Student: The target is a bacterial S23 ribosomal protein.

Target sequence: MTEITDFKDLRIWQKGMDIAKECYFLTKKFPKDELYGMVQQIRRSASSIPANIAEGYGRRTTGEYRRFLSIAQGSVNELQTHLLLAEAVGLCDYEEIKPLITELQSETRMIITLIKKLS

Starting minibinder sequence: SAEERARRDARTVVRLFGLLLRVDGVRARIAAGEDTPETRAEDARLVAEFRRTAAGLESPRARRDFQILLAPA

Here is the predicted structure of the unmutated complex.
Amino acid sequence: MTEITDFKDLRIWQKGMDIAKECYFLTKKFPKDELYGMVQQIRRSASSIPANIAEGYGRRTTGEYRRFLSIAQGSVNELQTHLLLAEAVGLCDYEEIKPLITELQSETRMIITLIKKLS
Amino acid sequence: SAEERARRDARTVVRLFGLLLRVDGVRARIAAGEDTPETRAEDARLVAEFRRTAAGLESPRARRDFQILLAPA
Repeated sequence: MTEITDFKDLRIWQKGMDIAKECYFLTKKFPKDELYGMVQQIRRSASSIPANIAEGYGRRTTGEYRRFLSIAQGSVNELQTHLLLAEAVGLCDYEEIKPLITELQSETRMIITLIKKLS
Repeated sequence: SAEERARRDARTVVRLFGLLLRVDGVRARIAAGEDTPETRAEDARLVAEFRRTAAGLESPRARRDFQILLAPA
């Protein structure tokens, strides 16, 4: 079976790390009463993107790799929803999340492309 | 081998994100008023394990990124 050691795997992982860092910075500005709510949801879904890419990269089969990439894609979608909700309820401005939304869309395209390549 | 080191780093990254979420949880408890010797000790233990685990990463960029993520609020 072909081993998955493509440098593009590192790019989607690094983009996931960058997204996670920006979400941690963004949520540091949120009010304390959101620490158990929106902050936790954003940070959990954001960290899940690079964590699941790394989990899949460390696996020995393409089937397992695809499974973790699919989980990461779900986390991308979840995070995008949380960011839009945070903006809608006034926790942040759209200009603050616009670069993150753009990066999430790029991450989605890269994950989908890799899943198709592994199929 | 380079492949073995990369897989080891991947496992380490997964562990670090788990520790980070646990630190976030303890710090949320402290911020909500549960500021006790027990929660402070748990935070200190998790931070120490996080730093020890991150020091094992082969990638300098990854080490720096996790140091940034751990930084105090």

Tutor: Every structure and binding effect discussed here is computed rather than measured.

Student: Binder F17, in helix 1, rests against target M17, S47, P50 and A51. Does F17→R strengthen or weaken the complex?

Tutor: It is predicted to weaken it greatly, leaving no reliable binding pose. This largely nonpolar patch probably suits an aromatic ring and cannot compensate for burying arginine's charge.

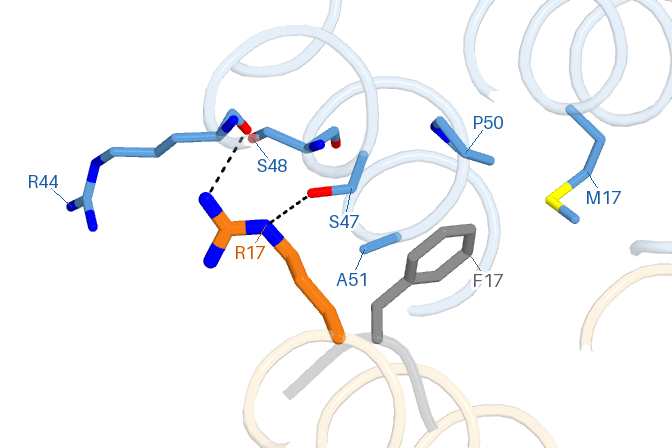
F17→R near target M17, S47, P50 and A51, with the old side chain gray, the new one orange and target residues blue. Throughout, dashed lines are the polar contacts of just the one model drawn; the text counts only contacts that most of the models share.

Student: Binder E3 has no stable target contact, while R29 has a backbone hydrogen bond with target Y36. Does E3→H + R29→F hold the target more firmly than the parent, our best design so far?

Tutor: No, far less firmly in the prediction. The binder sits differently, with H3 hydrogen-bonding to target D6 and touching Y57, while F29 finds no lasting partner. Either edit could be responsible.

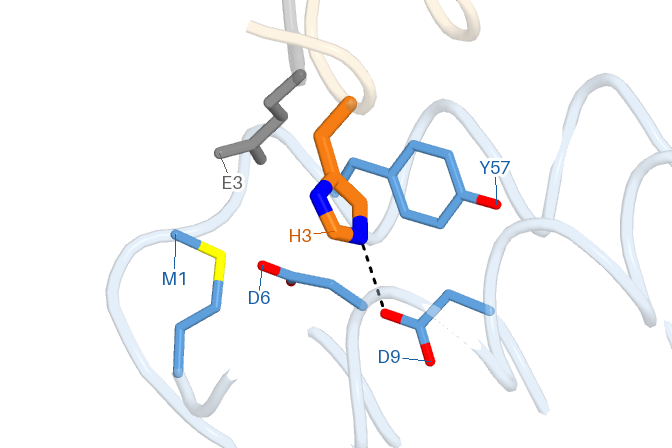
E3→H near target D6 and Y57, with the old binder laid onto the new pose.

Student: Binder R22 makes no steady contact, and A71, in helix 3, only grazes target K28. Does the R22→Q + A71→D variant bind more tightly or more loosely?

Tutor: More tightly, as modelled, so it becomes the parent. Neither new residue holds a contact, but binder P72 now leans on target Y24 and F25. A less positive binder may suit this lysine- and arginine-rich site, though neither edit can be credited alone.

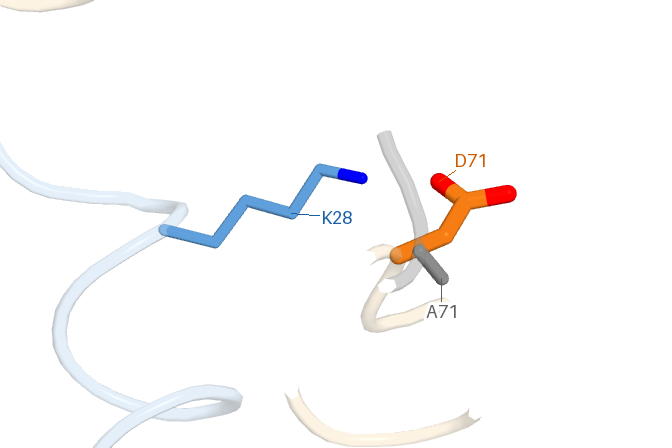
A71→D beside target K28.

Student: Binder A10 nestles against target F7 and A54, while D65 touches target M17 and forms a salt bridge with K21. Does A10→R + D65→H make the binder less effective?

Tutor: Yes, predicted binding is much poorer, with no dependable pose. Arginine may overfill alanine's space, and histidine lacks the negative charge for the salt bridge, but these effects cannot be separated.

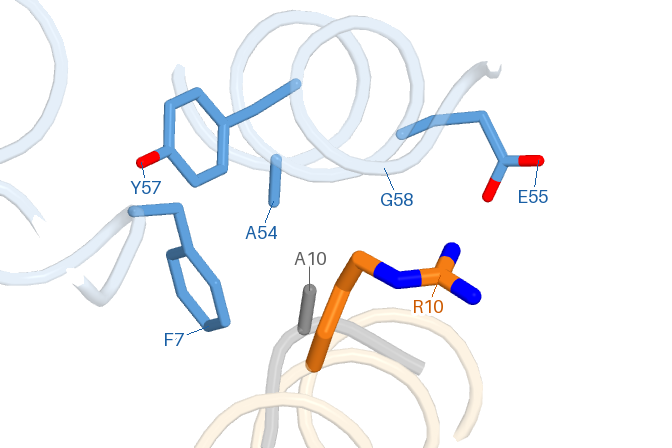
A10→R among target F7, A54, E55 and Y57.

Student: Binder E3 lacks a steady partner, and the terminal A73 just brushes target F25 and K28. Verdict on E3→L + A73→K?

Tutor: Strongly detrimental to predicted binding. The pose changes, with L3 against target D9 and Y57 and K73 making no lasting contact. Leucine might encourage a competing arrangement, or the more positive charge might suit the site poorly.

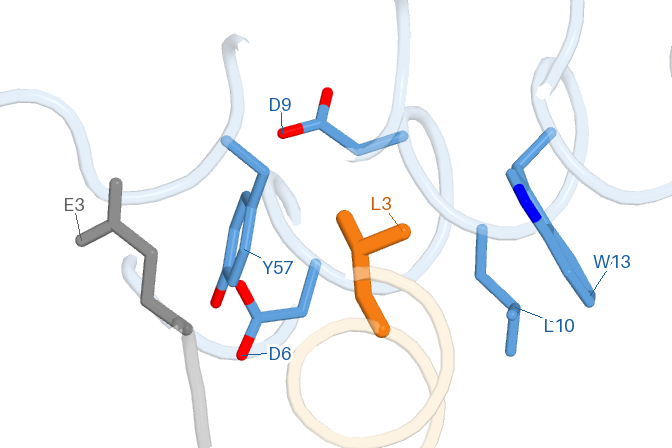
E3→L near target D9 and Y57, with the old binder superimposed on the new pose.

Student: Binder D24 touches and hydrogen-bonds to target Y24 and forms a salt bridge with R43, while binder A62 skims target K8. True or false: D24→G + A62→R favors binding.

Tutor: False; it is expected to disfavor binding heavily, and no clear pose emerges. Glycine removes the carboxylate and may loosen helix 1, while arginine could repel target K8. Either might account for the loss.

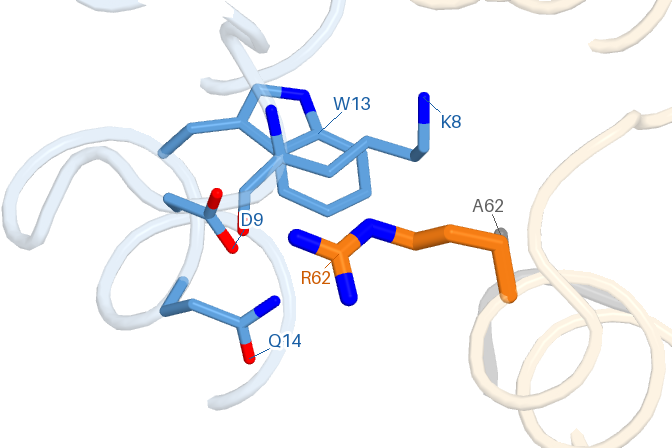
A62→R near target K8 and W13, with the variant laid onto the parent's pose.

Student: Binder V14 lies against target A54 and E55. Does V14→E strengthen or weaken the complex?

Tutor: It sharply weakens the modelled complex, and the binder cannot be placed with confidence. A small nonpolar contact gives way to a negative charge, which target E55 probably repels.

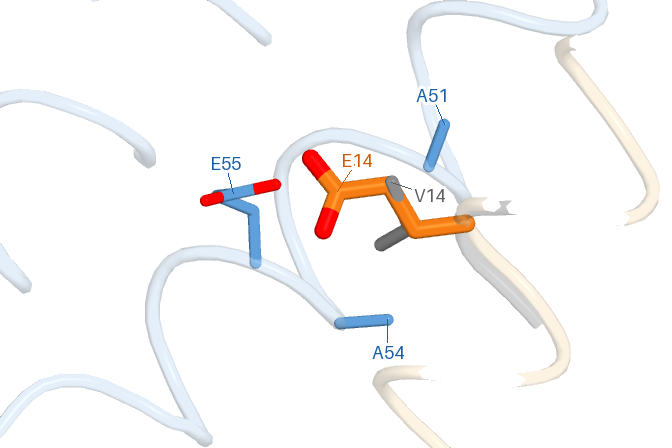
V14→E near target A51, A54 and E55, overlaid on the parent's pose.

Student: Binder I68, in helix 3, touches target K21 and F25. Is the target held more firmly with I68→M?

Tutor: No, much less firmly by prediction, with no trustworthy pose. Both residues are hydrophobic, so isoleucine's branched, less flexible shape may matter, but the contacts do not explain so large a loss.

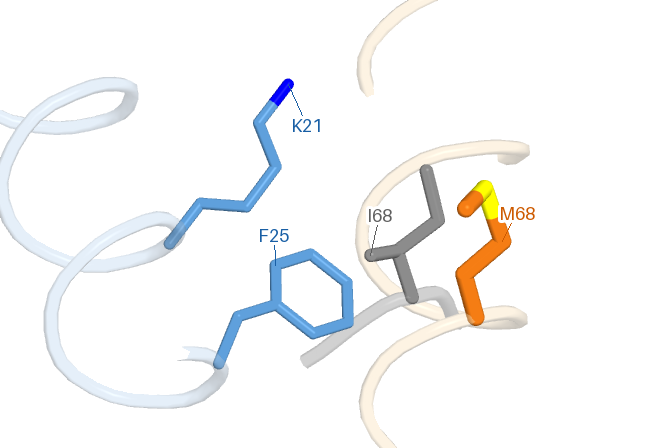
I68→M beside target K21 and F25.

Student: Binder D24 has its hydrogen bond to target Y24 and its salt bridge to R43. Does D24→Y bind more tightly or more loosely than the parent?

Tutor: Far more loosely, as computed. The new tyrosine still rests on target Y24, but both polar links disappear. Packing alone apparently cannot replace them.

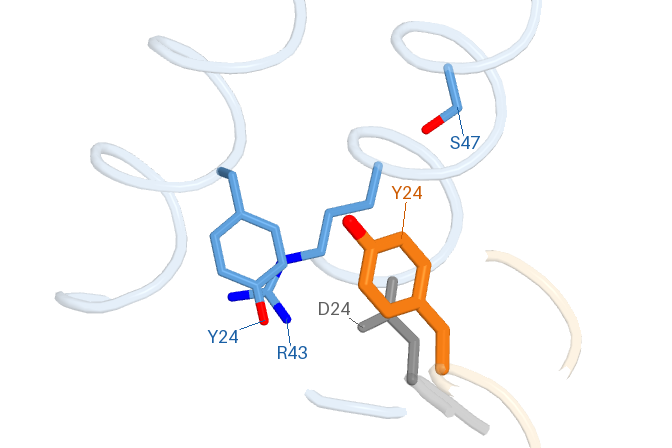
D24→Y near target Y24, R43 and S47.

Student: Does D24→E, which keeps the charge facing target Y24 and R43, make the binder less effective?

Tutor: Yes, predicted binding falls, though less than with tyrosine. Glutamate keeps the salt bridge and the packing but loses the hydrogen bond to target Y24, and binder R29 loses its backbone hydrogen bond with target Y36. Aspartate's shorter reach seems to fit better.

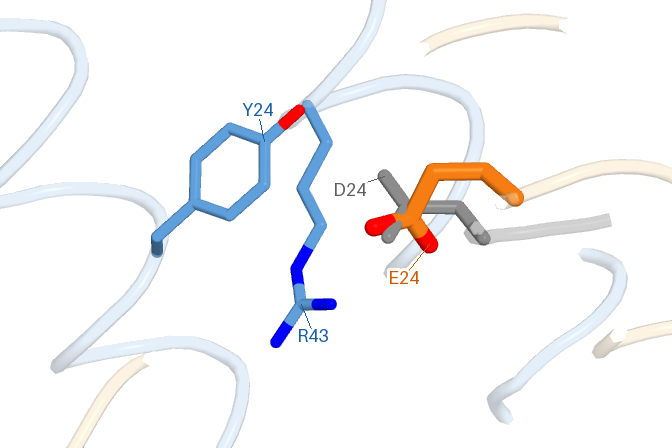
D24→E beside target Y24 and R43.

Student: Binder D9, in helix 1, forms a salt bridge with target K8. Verdict on D9→Y?

Tutor: Highly detrimental, according to the prediction. Tyrosine makes only a glancing contact with target W13, likely a poor exchange for the charge pair.

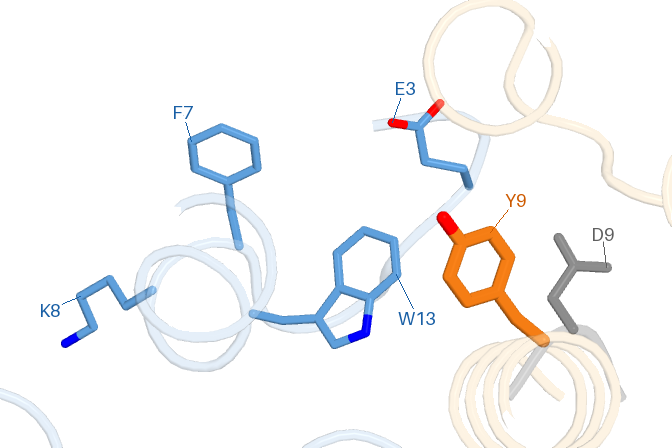
D9→Y near target F7, K8 and W13.

Student: Binder L69 sits against target A20, K21 and Y24. True or false: L69→R favors binding.

Tutor: False; computed binding is far worse, and no convincing pose remains. Leucine probably fills a nonpolar hollow, where arginine would bury a positive charge beside target K21.

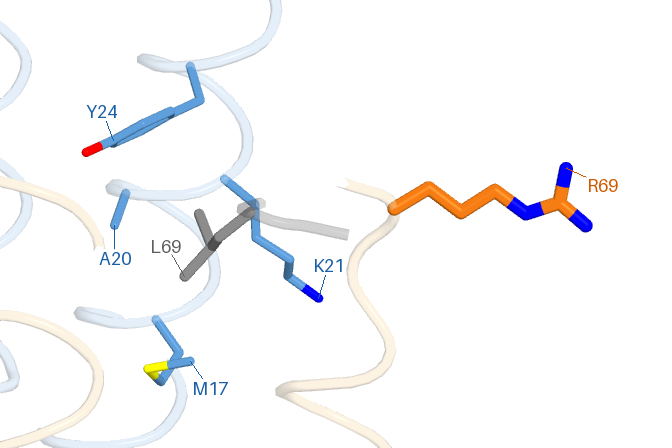
L69→R near target A20, K21 and Y24, superimposed on the parent's pose.

Student: Binder L20 touches target Y24. Does L20→W strengthen or weaken the complex?

Tutor: It weakens the predicted complex severely. Tryptophan reaches target Y24, R43 and S47, but binder D24 loses its hydrogen bond and packing with target Y24, and binder P72 loses a backbone hydrogen bond with target K28. The bulky ring seems to gain contacts at the expense of more useful ones.

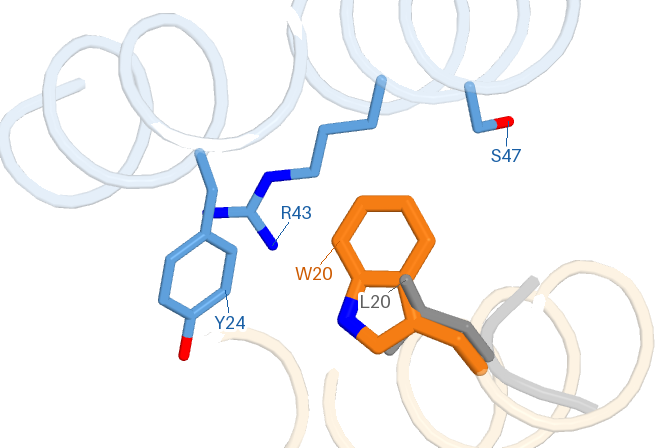
L20→W among target Y24, R43 and S47.

Student: Binder F17 covers target M17, S47, P50 and A51, and binder I68 meets target K21 and F25. Does F17→I + I68→Y give a firmer hold?

Tutor: No, a far weaker one is expected, with the pose unresolved. Isoleucine may underfill the ring's space, and tyrosine may crowd position 68. The share of each is unknown.

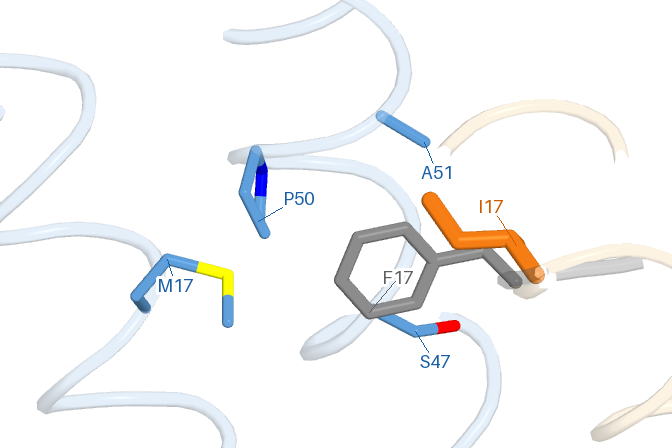
F17→I near target M17, S47, P50 and A51, laid onto the parent's pose.

Student: Binder E3 still has no stable target contact. Does E3→H alone bind more tightly or more loosely?

Tutor: Much more loosely in the prediction, with no reliable placement. This edit therefore does harm without R29→F. The contacts do not explain why, though every variant at this position removes a negative charge that may help the helix or the overall charge balance.

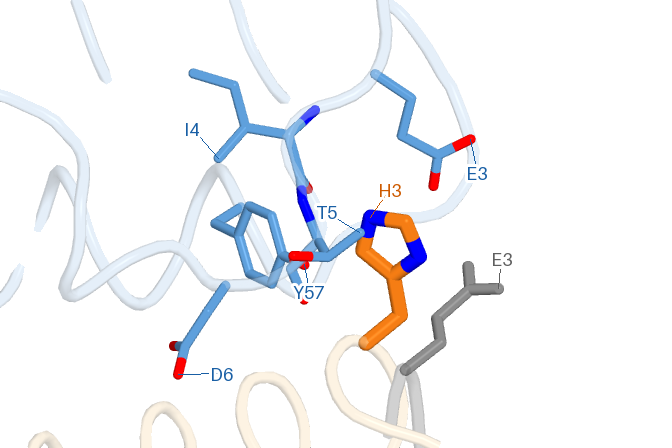
E3→H near target D6 and Y57, overlaid on the parent's pose.

Student: Binder R61, in helix 3, only brushes target Q14. Does R61→K make the binder less effective?

Tutor: No, it is predicted to bind more effectively, and this variant becomes the parent. K61 lies near target K21, a like charge that would ordinarily be unfavorable, so the contacts leave the gain unexplained.

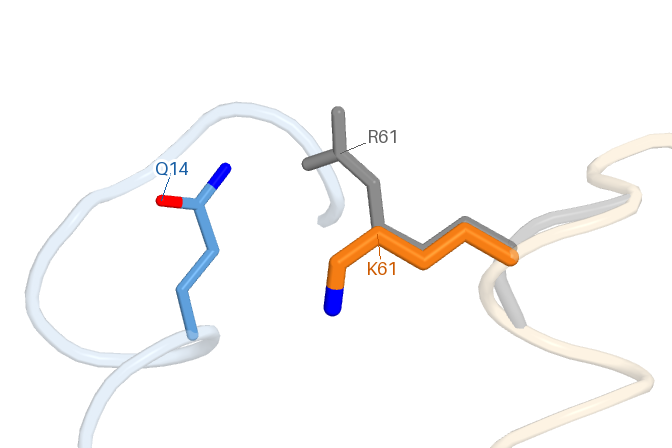
R61→K beside target Q14.

Student: Binder R7 hydrogen-bonds to the backbone of target G58. Verdict on R7→H?

Tutor: Very detrimental to modelled binding, leaving the pose uncertain. Histidine is probably too short to reach the backbone as arginine does.

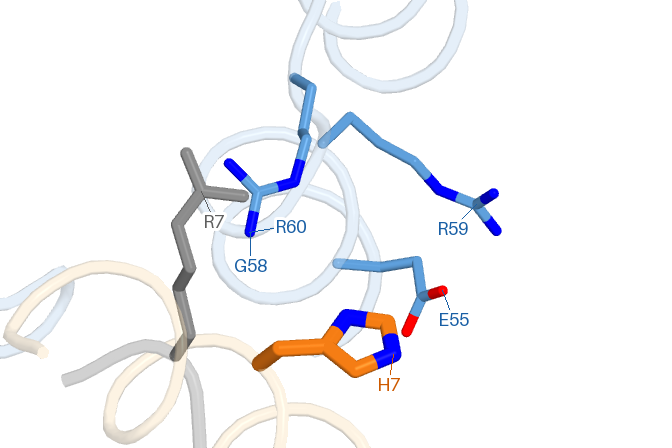
R7→H near target E55, G58, R59 and R60.

Student: Binder P72, at the end of helix 3, leans on target Y24 and F25. True or false: P72→L favors binding.

Tutor: True, as predicted, and the edit is kept. Leucine meets the same rings, although binder I68 no longer touches target F25. It may cover that aromatic surface better, or suit the helix better than proline.

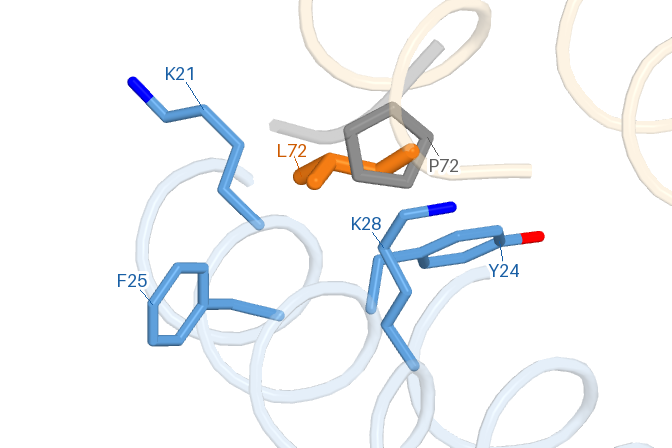
P72→L near target Y24, F25 and K28.

Student: Which design is best overall?

Tutor: The one carrying R22→Q + R61→K + A71→D + P72→L, which is predicted to bind far better than the starting design.

Its sequence: SAEERARRDARTVVRLFGLLLQVDGVRARIAAGEDTPETRAEDARLVAEFRRTAAGLESPKARRDFQILLDLA

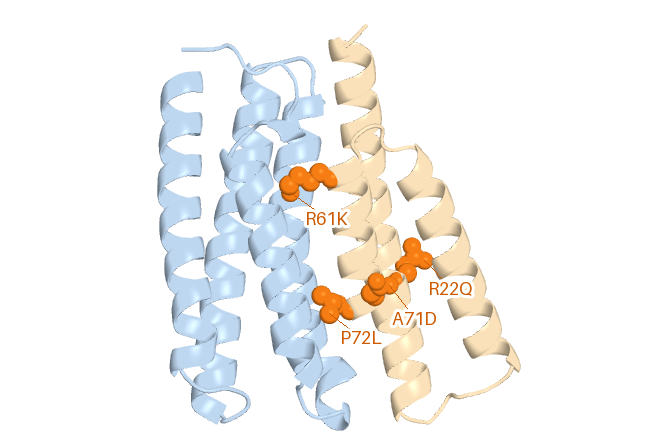
The whole final complex, with the target pale blue, the binder pale orange and side chains that differ from the start as orange spheres.

Student: What does this target want from a binder?

Tutor: The predictions favor a closely fitted nonpolar core. On binder helix 1, that means a small A10 against target F7 and A54, a compact V14 beside target E55, an aromatic F17 over target M17, P50 and A51, and a medium-sized L20 against target Y24. On helix 3, it means branched aliphatic side chains at 68, 69 and 72, along target A20, K21, Y24 and F25.

Around the core, they favor polar groups with suitable reach: binder R7 to the backbone of target G58, D9 to target K8, D24 to target Y24 and R43, and D65 to target K21. The evidence for A10 and D65 is weaker because they change only together. Binder E3, K61 and the Q22 and D71 pair are also favored, without a clear explanation in their own contacts.

The predictions disfavor putting charge into the core, adding bulk at binder position 20 and giving up the polar links. Even conservative edits such as D24→E and I68→M reduce computed binding, so length and shape appear to matter alongside chemical class.